# Fitting a nanobody to a FISUMP domain-containing protein

The surface this nanobody covers is built from several strands, an exposed loop and a short helical stretch, with aromatic and aliphatic side chains interspersed among charged ones. It belongs to a FISUMP domain-containing protein from Reichenbachiella sp., and the sequence shown may be a single domain of it. All structures and outcomes here are computed predictions, untested by experiment.

Target sequence: MNKIVWFFALCLPLNTLAQSEVLVDQRDDQSYGIGEVNGQIWMLENLNLETDLSKKLSTKEEIRYPQIKGRWYHMNELDSICPVDWRLPTADDWIGYFDLLSKMTGAAPKINSRKADITITKFSRHFDLFTADNPLNIVPAGIFQGSVFMYAPESADYWLQNLTTEKREQNNKGYKPVKISYPGKSHIHLFNEFTVIHSHDHHLELDEMELLRRFLIRCIKEDQ

Starting nanobody: EVQLQASGGGLVQAGGSLRLSCAASRSIYIIRTMGWYRQAPGKQRELVASISIGGIEAYPDSVKGRFAISRDNAENTVYLQMNSLKPEDTAVYYCNTEDDYNDFFWGQGTQVTVSS

Folding the sequences together gives this model.
Amino acid sequence: MNKIVWFFALCLPLNTLAQSEVLVDQRDDQSYGIGEVNGQIWMLENLNLETDLSKKLSTKEEIRYPQIKGRWYHMNELDSICPVDWRLPTADDWIGYFDLLSKMTGAAPKINSRKADITITKFSRHFDLFTADNPLNIVPAGIFQGSVFMYAPESADYWLQNLTTEKREQNNKGYKPVKISYPGKSHIHLFNEFTVIHSHDHHLELDEMELLRRFLIRCIKEDQ
Amino acid sequence: EVQLQASGGGLVQAGGSLRLSCAASRSIYIIRTMGWYRQAPGKQRELVASISIGGIEAYPDSVKGRFAISRDNAENTVYLQMNSLKPEDTAVYYCNTEDDYNDFFWGQGTQVTVSS
Repeated sequence: MNKIVWFFALCLPLNTLAQSEVLVDQRDDQSYGIGEVNGQIWMLENLNLETDLSKKLSTKEEIRYPQIKGRWYHMNELDSICPVDWRLPTADDWIGYFDLLSKMTGAAPKINSRKADITITKFSRHFDLFTADNPLNIVPAGIFQGSVFMYAPESADYWLQNLTTEKREQNNKGYKPVKISYPGKSHIHLFNEFTVIHSHDHHLELDEMELLRRFLIRCIKEDQ
Repeated sequence: EVQLQASGGGLVQAGGSLRLSCAASRSIYIIRTMGWYRQAPGKQRELVASISIGGIEAYPDSVKGRFAISRDNAENTVYLQMNSLKPEDTAVYYCNTEDDYNDFFWGQGTQVTVSS
């Protein structure tokens, strides 16, 4: 009766079913796991490209937080920071991820009004954005403030593309949206049950502390 | 909107101690982080200590082991215990808050002077 050993259900060749697609960054030959999340291909790991302005964990911090990987990048190095054919996420890309989380958890997202170009997404009930198997493998990796590693393991911040805003022209019966692009550096601040999306005008509107901050990067594959 | 009142600065000899305190006014937002920064003449403002609402502390290496931050969440008050003070700790010390909207609010500075 040993013919009932059911390796057929358990003997899936890892290399045929777990087609682990990777992004190889041609700049440094590092590989990153990638995957489809809400119809888009995302990096499933934080960017780790070494740059002059980026920060990484110390050896002590790596020992304390073995789950935290990647580098934290300054706002001045965001141009071309993603590999060729990849881009920084927009706020809408993250909203799409929140829609996926809503479907998975049954928690309805609530997007509140802006305050100085701030968007908050809050869910109808608490759930942990940082569960061990979340679709993006996001961990609460914190930030750098100058040389100081902080906010781990409570939150994570990621750089975004700059925001673009539509404006309705009031006197046009044929109503046409007019896009206005604000100069600034945008980021998303992730907490357990809500987020904050910041858009900042250049150096004239930033709080002095934000000039020293470094955030994480996740890239999304460009649309064809 | 958040008002911050800092106190406890002064003149102290090297090796001495000071304790700073800073009370934040009431806010309708959650104050996620309270912190202390310092600025010496001709230098950039630098983080000295931060403490999250969950009690997560962060320090630069220059003060780690000598300075200790604490907070009283019920009173929205943050403290900085500074021990084994050195002349290079001489600076204006500022307290701040960061709320859950990523807004920063700053107190007036308090002078700390460490003589050799």

Numbering is sequential along each chain, with no antibody scheme applied. Every substitution is in the binder. Each candidate is built on and compared with the template, the best design so far.

## 1. Y29S and R32Q

After Y29S and R32Q, the predicted affinity for the target is about the same. In the binder's CDR1, neither tyrosine nor serine at position 29 touches the target steadily, while glutamine at 32 rests against target F191 as arginine did. Binder N102 gains contact with target H189, but the template stays.

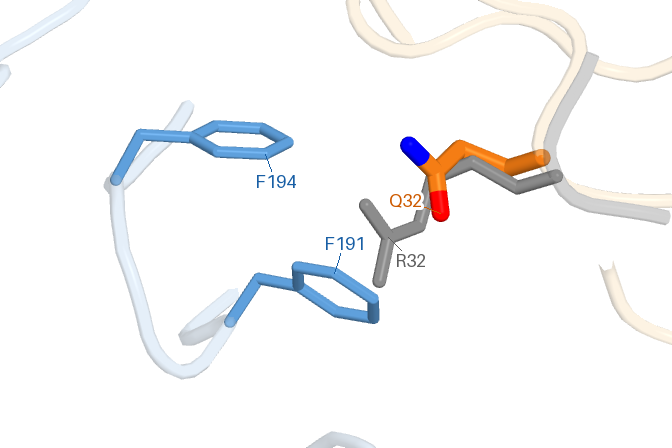
R32Q beside target F191 and F194, with the old side chain gray, the new one orange and target residues blue. Here and below, any dashes link polar atoms that lie close in one sampled model; the text goes by what most predictions agree on, which may be fewer bonds.

## 2. I56F and Y101F

Introducing I56F and Y101F leaves the predicted affinity essentially unchanged. Phenylalanine at CDR2 position 56 covers target P153 and E154, like isoleucine before it. In CDR3, F101 keeps target I120 and adds R114 and I118, without net benefit. Neither substitution is kept.

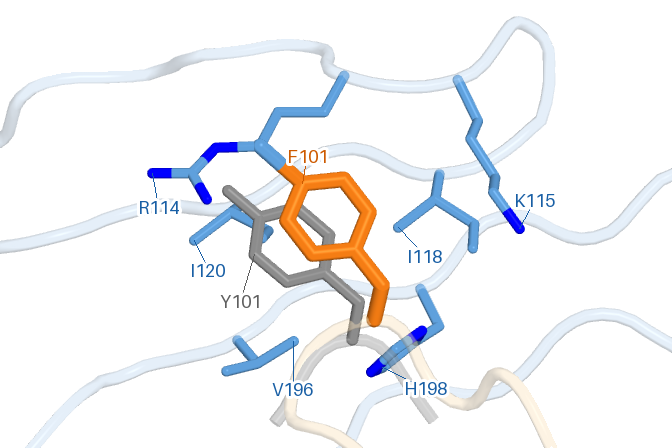
Y101F with target R114, I118, I120 and their neighbors.

## 3. E98D

Under E98D, the modelled affinity moves sharply downward. Binder E98, in CDR3, forms a hydrogen bond with target Y151 and a salt bridge with target R213. Aspartate loses both and only grazes Y151. It has the same charge but is one methylene shorter, which suggests that reach matters. The template retains glutamate.

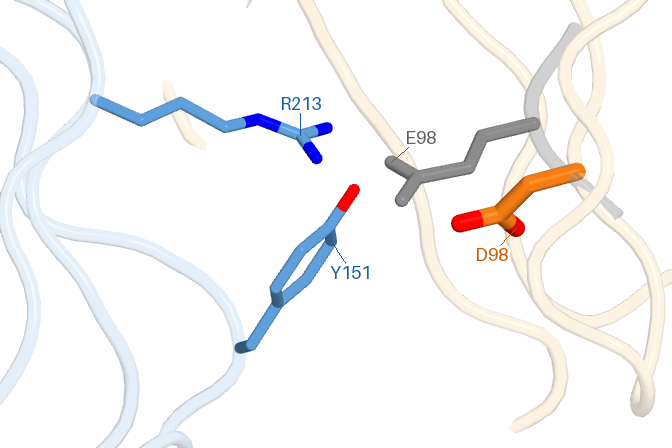
E98D with target Y151 and R213.

## 4. S52V and N102Q

The binder receives S52V and N102Q, and the predicted outcome for binding is a decline. Valine at CDR2 position 52 touches target Y151 and E154 but lacks the hydroxyl for serine's hydrogen bond to E154. Binder I56 also loses contact with E154. In CDR3, Q102 trades asparagine's contact with target H198 for hydrogen bonds to D157 and H189. The losses at E154 may outweigh these gains, though the two substitutions cannot be separated. Both are discarded.

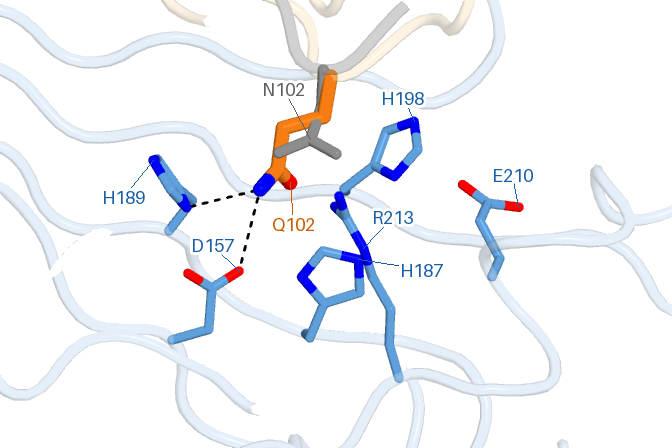
N102Q with target D157, H189, H198 and nearby residues.

## 5. E98Q

The E98Q variant's predicted affinity decreases. Glutamine matches glutamate in length and keeps the hydrogen bond to target Y151, but being neutral it forms no salt bridge with target R213. Charge therefore appears to matter alongside reach, and the template stands.

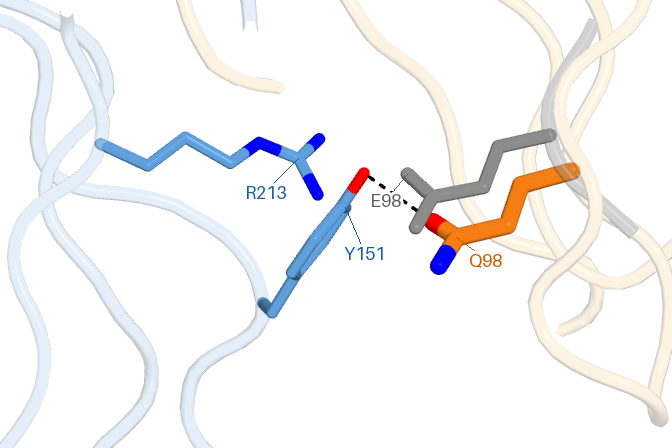
E98Q with target Y151 and R213.

## 6. I56P and E98Q

After I56P and E98Q, the predicted affinity is much lower. No reliable binding position emerges, so the new contacts are unknown. The fall exceeds that of E98Q alone, suggesting a further cost from proline, which could distort CDR2 where isoleucine met target P153 and E154. The candidate is dropped.

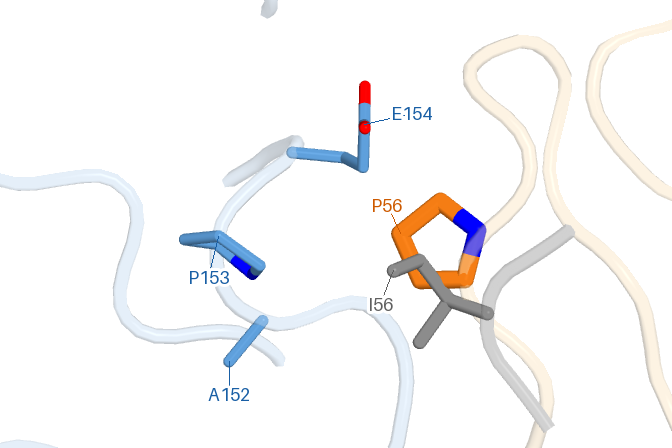
I56P with target A152, P153 and E154.

## 7. S52A and I56R

Introducing S52A and I56R greatly decreases the predicted affinity, and the binder's placement becomes uncertain. Alanine cannot supply serine's hydrogen bond to target E154, and arginine puts a flexible, charged chain where isoleucine lay against target P153. Either could be responsible, and neither is retained.

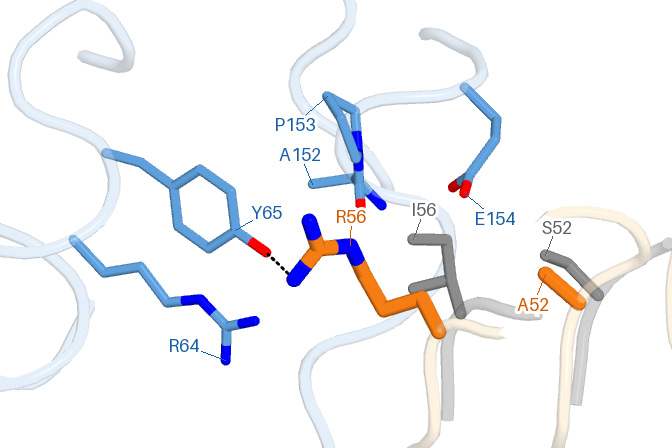
I56R and S52A with target P153, E154 and surrounding residues.

## 8. Y59L and E98Y

Under Y59L and E98Y, the computed affinity moves far downward, with no dependable model of the complex. Binder Y59, in CDR2, only brushed target V148, whereas E98 bonded to target Y151 and R213. Replacing that carboxylate with a bulky neutral ring is the likelier cause, although leucine may contribute. The template is unchanged.

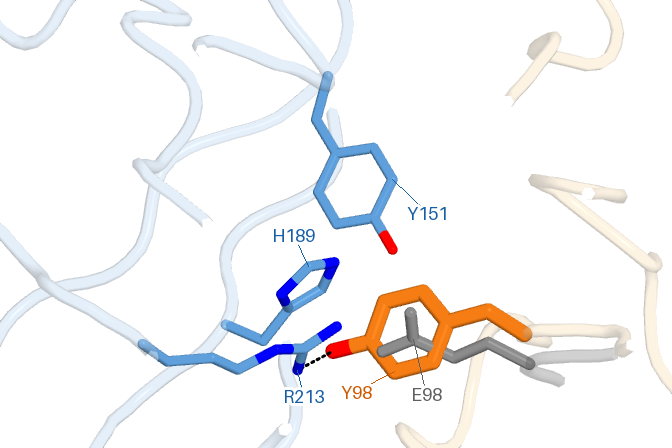
E98Y with target Y151, H189 and R213.

## 9. S50I and S52K

The binder's CDR2 receives S50I and S52K, and the predicted outcome is a steep decline in binding. The small serine at 50 lay lightly against target M150, and the one at 52 hydrogen-bonded to target E154. Larger side chains may crowd this region, but the modelled arrangement is too uncertain to show it. Both serines stay.

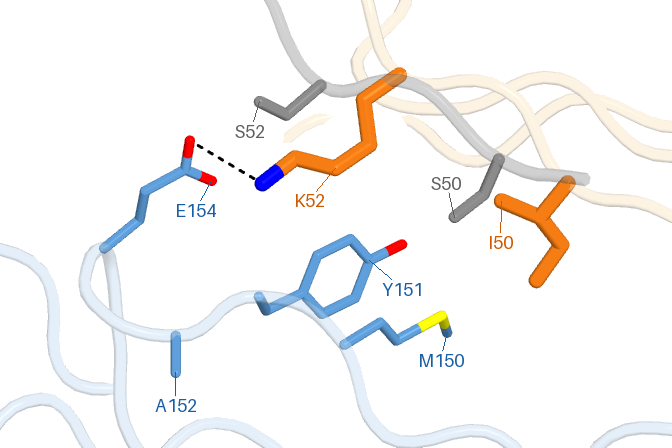
S52K and S50I with target M150, Y151, A152 and E154.

## 10. I56Y and N96W

The predicted affinity of the I56Y and N96W variant increases. Tyrosine at 56 preserves the packing against target P153 and E154. At the base of CDR3, asparagine scarcely reached target M209, whereas tryptophan lies against both M150 and M209. A broad indole ring suits these flexible, nonpolar methionines and plausibly explains the gain, though it is not tested alone. Despite the loss of binder W106's hydrogen bond to target D207, this candidate becomes the template.

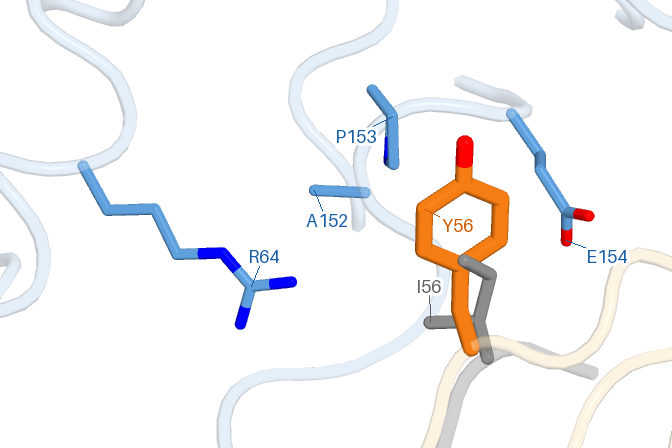
I56Y with target R64, A152, P153 and E154.

## 11. R32F

After R32F, the predicted affinity is about the same. In the current template, binder R32 touches target Y151 and F191, hydrogen-bonds to S155 and H189, and forms a salt bridge with D157. Phenylalanine keeps only the Y151 contact, while binder T33 gains a hydrogen bond to that tyrosine. Arginine's polar network seems to bring little net benefit, but the template is not replaced.

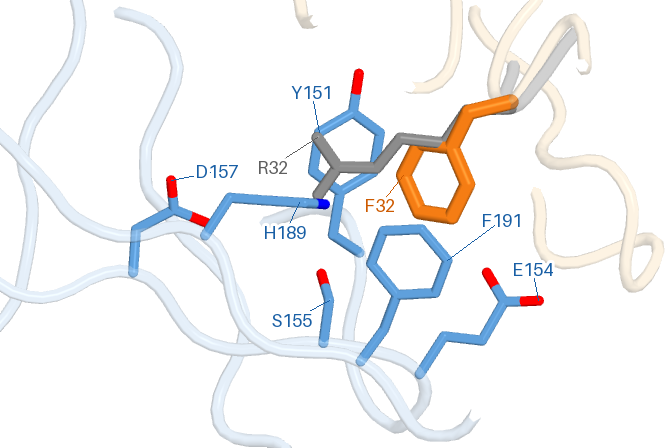
R32F with target Y151, S155, D157, H189, F191 and nearby E154.

## 12. S50R and F104M

Introducing S50R and F104M markedly decreases the predicted affinity and leaves the docking unresolved. Binder F104, in CDR3, lay across target D207, M209, E210 and R213, a site that flexible methionine may fill less well than a flat ring. Arginine also brings bulk and charge to position 50, beside target M150. The blame cannot be divided, and both are rejected.

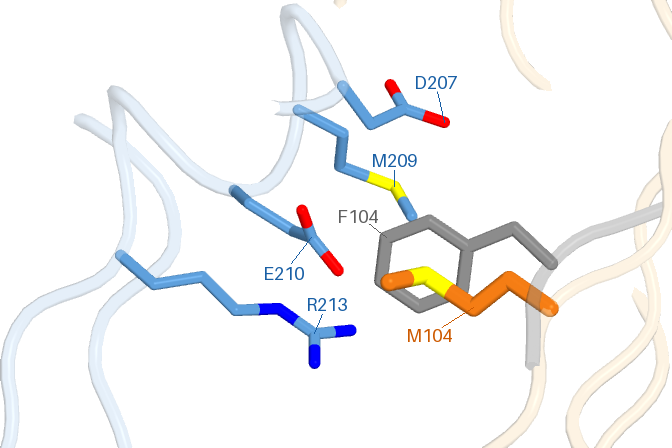
F104M with target D207, M209, E210 and R213.

## 13. E98D

Under E98D, the modelled affinity of the current template moves sharply downward. Aspartate keeps the hydrogen bond to target Y151 this time, but loses the packing against it and the salt bridge to target R213. Binder R32 also loses its hydrogen bond to target S155. A bond to Y151 alone appears insufficient, so E98 remains.

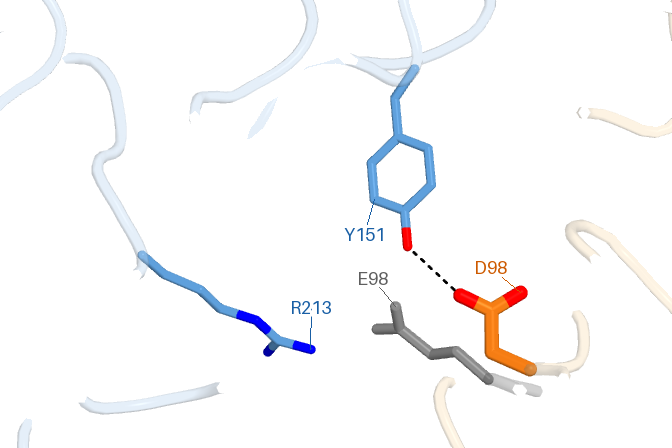
E98D with target Y151 and R213.

## 14. T33A and D100E

The binder receives T33A and D100E, and the predicted outcome for binding is an improvement. Alanine at CDR1 position 33 touches target Y151, as threonine did. In CDR3, the longer glutamate exchanges a glancing contact with target F191 for equally light ones with F194, V196 and H198. These small shifts do not clearly explain the gain. Both substitutions enter the template.

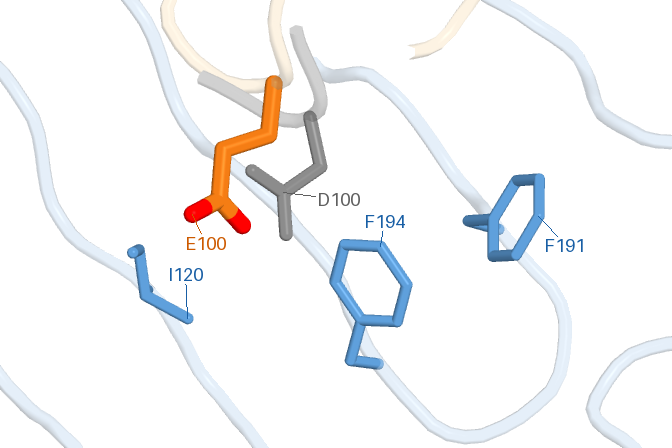
D100E with target I120, F191 and F194.

## 15. E98V

The E98V variant's predicted affinity decreases greatly. Short, nonpolar valine bonds to neither target Y151 nor R213, and only skims the tyrosine. Binder R32 loses its hydrogen bond to target H189, and binder F104 loses contact with target D207. New packing elsewhere, including binder R45 against target E208, does not appear to compensate. Glutamate is kept.

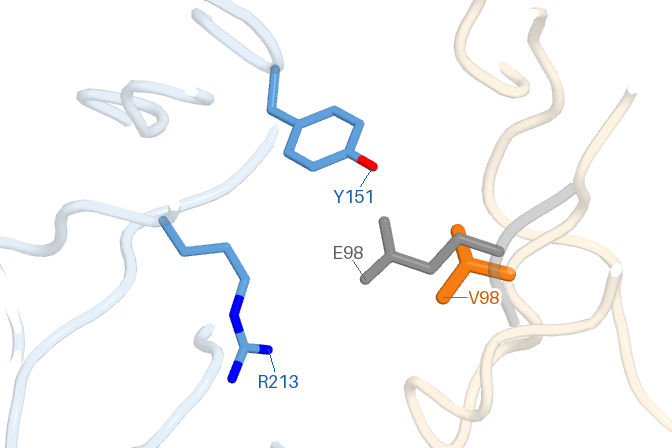
E98V with target Y151 and R213.

## 16. R32F

After R32F, the predicted affinity is higher. Arginine here bonded to target S155, H189 and D157, but also sat near the like charge of target R213. Phenylalanine removes that potential repulsion and nestles against target Y151, E154, H189, F191 and F194, a largely aromatic patch suited to a ring. Binder E100 gains a salt bridge with target K122, and binder N102 meets target V196.

The same substitution was neutral in candidate 11, so its benefit seems to depend on T33A, D100E or both. This candidate becomes the template.

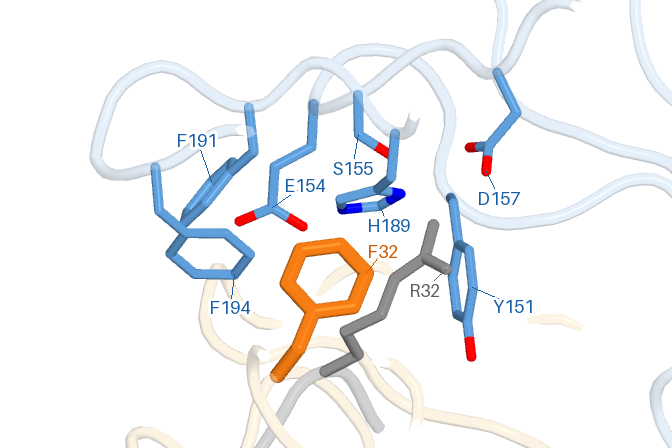
R32F with target Y151, E154, H189, F191, F194 and neighboring residues.

## The final design

Candidate 16 is the best design overall, carrying R32F, T33A, I56Y, N96W and D100E. Its interface is modelled with confidence, and it is predicted to bind far better than the starting nanobody.

Final nanobody: EVQLQASGGGLVQAGGSLRLSCAASRSIYIIFAMGWYRQAPGKQRELVASISIGGYEAYPDSVKGRFAISRDNAENTVYLQMNSLKPEDTAVYYCWTEDEYNDFFWGQGTQVTVSS

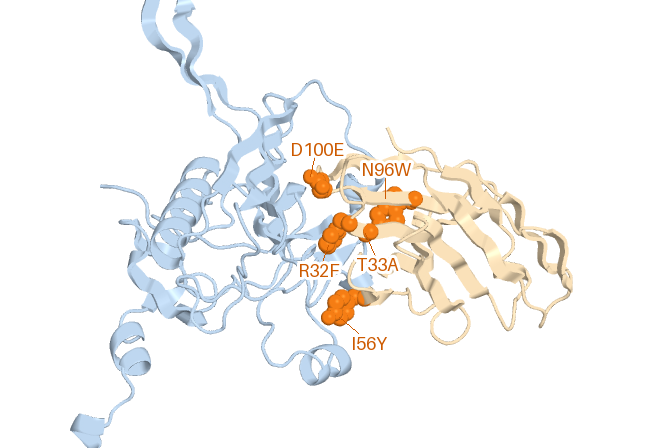
The final complex, with the target pale blue, the binder pale orange and side chains that differ from the start as orange spheres.

## What this target favors

The predictions most clearly favor glutamate at binder position 98, with the length and charge to engage both target Y151 and R213. Shorter or neutral replacements fare worse.

Around this anchor they favor aromatic packing. Binder F32 fits the patch of target Y151, F191 and F194 when A33 and E100 are present, with E100 reaching target K122. Binder W96 and Y56, gained as a pair, cover target M209 and P153 respectively. Binder F104 lies against target M209 and R213, while framework residues Y37, L47 and W106 extend the interface over target Q145, V148, D207 and M209.

In CDR2, the predictions favor small serines at 50 and 52, the latter hydrogen-bonding to target E154. They argue against bulky or positive side chains at those positions, proline or arginine at 56, and methionine at 104, although each of these warnings rests on paired substitutions.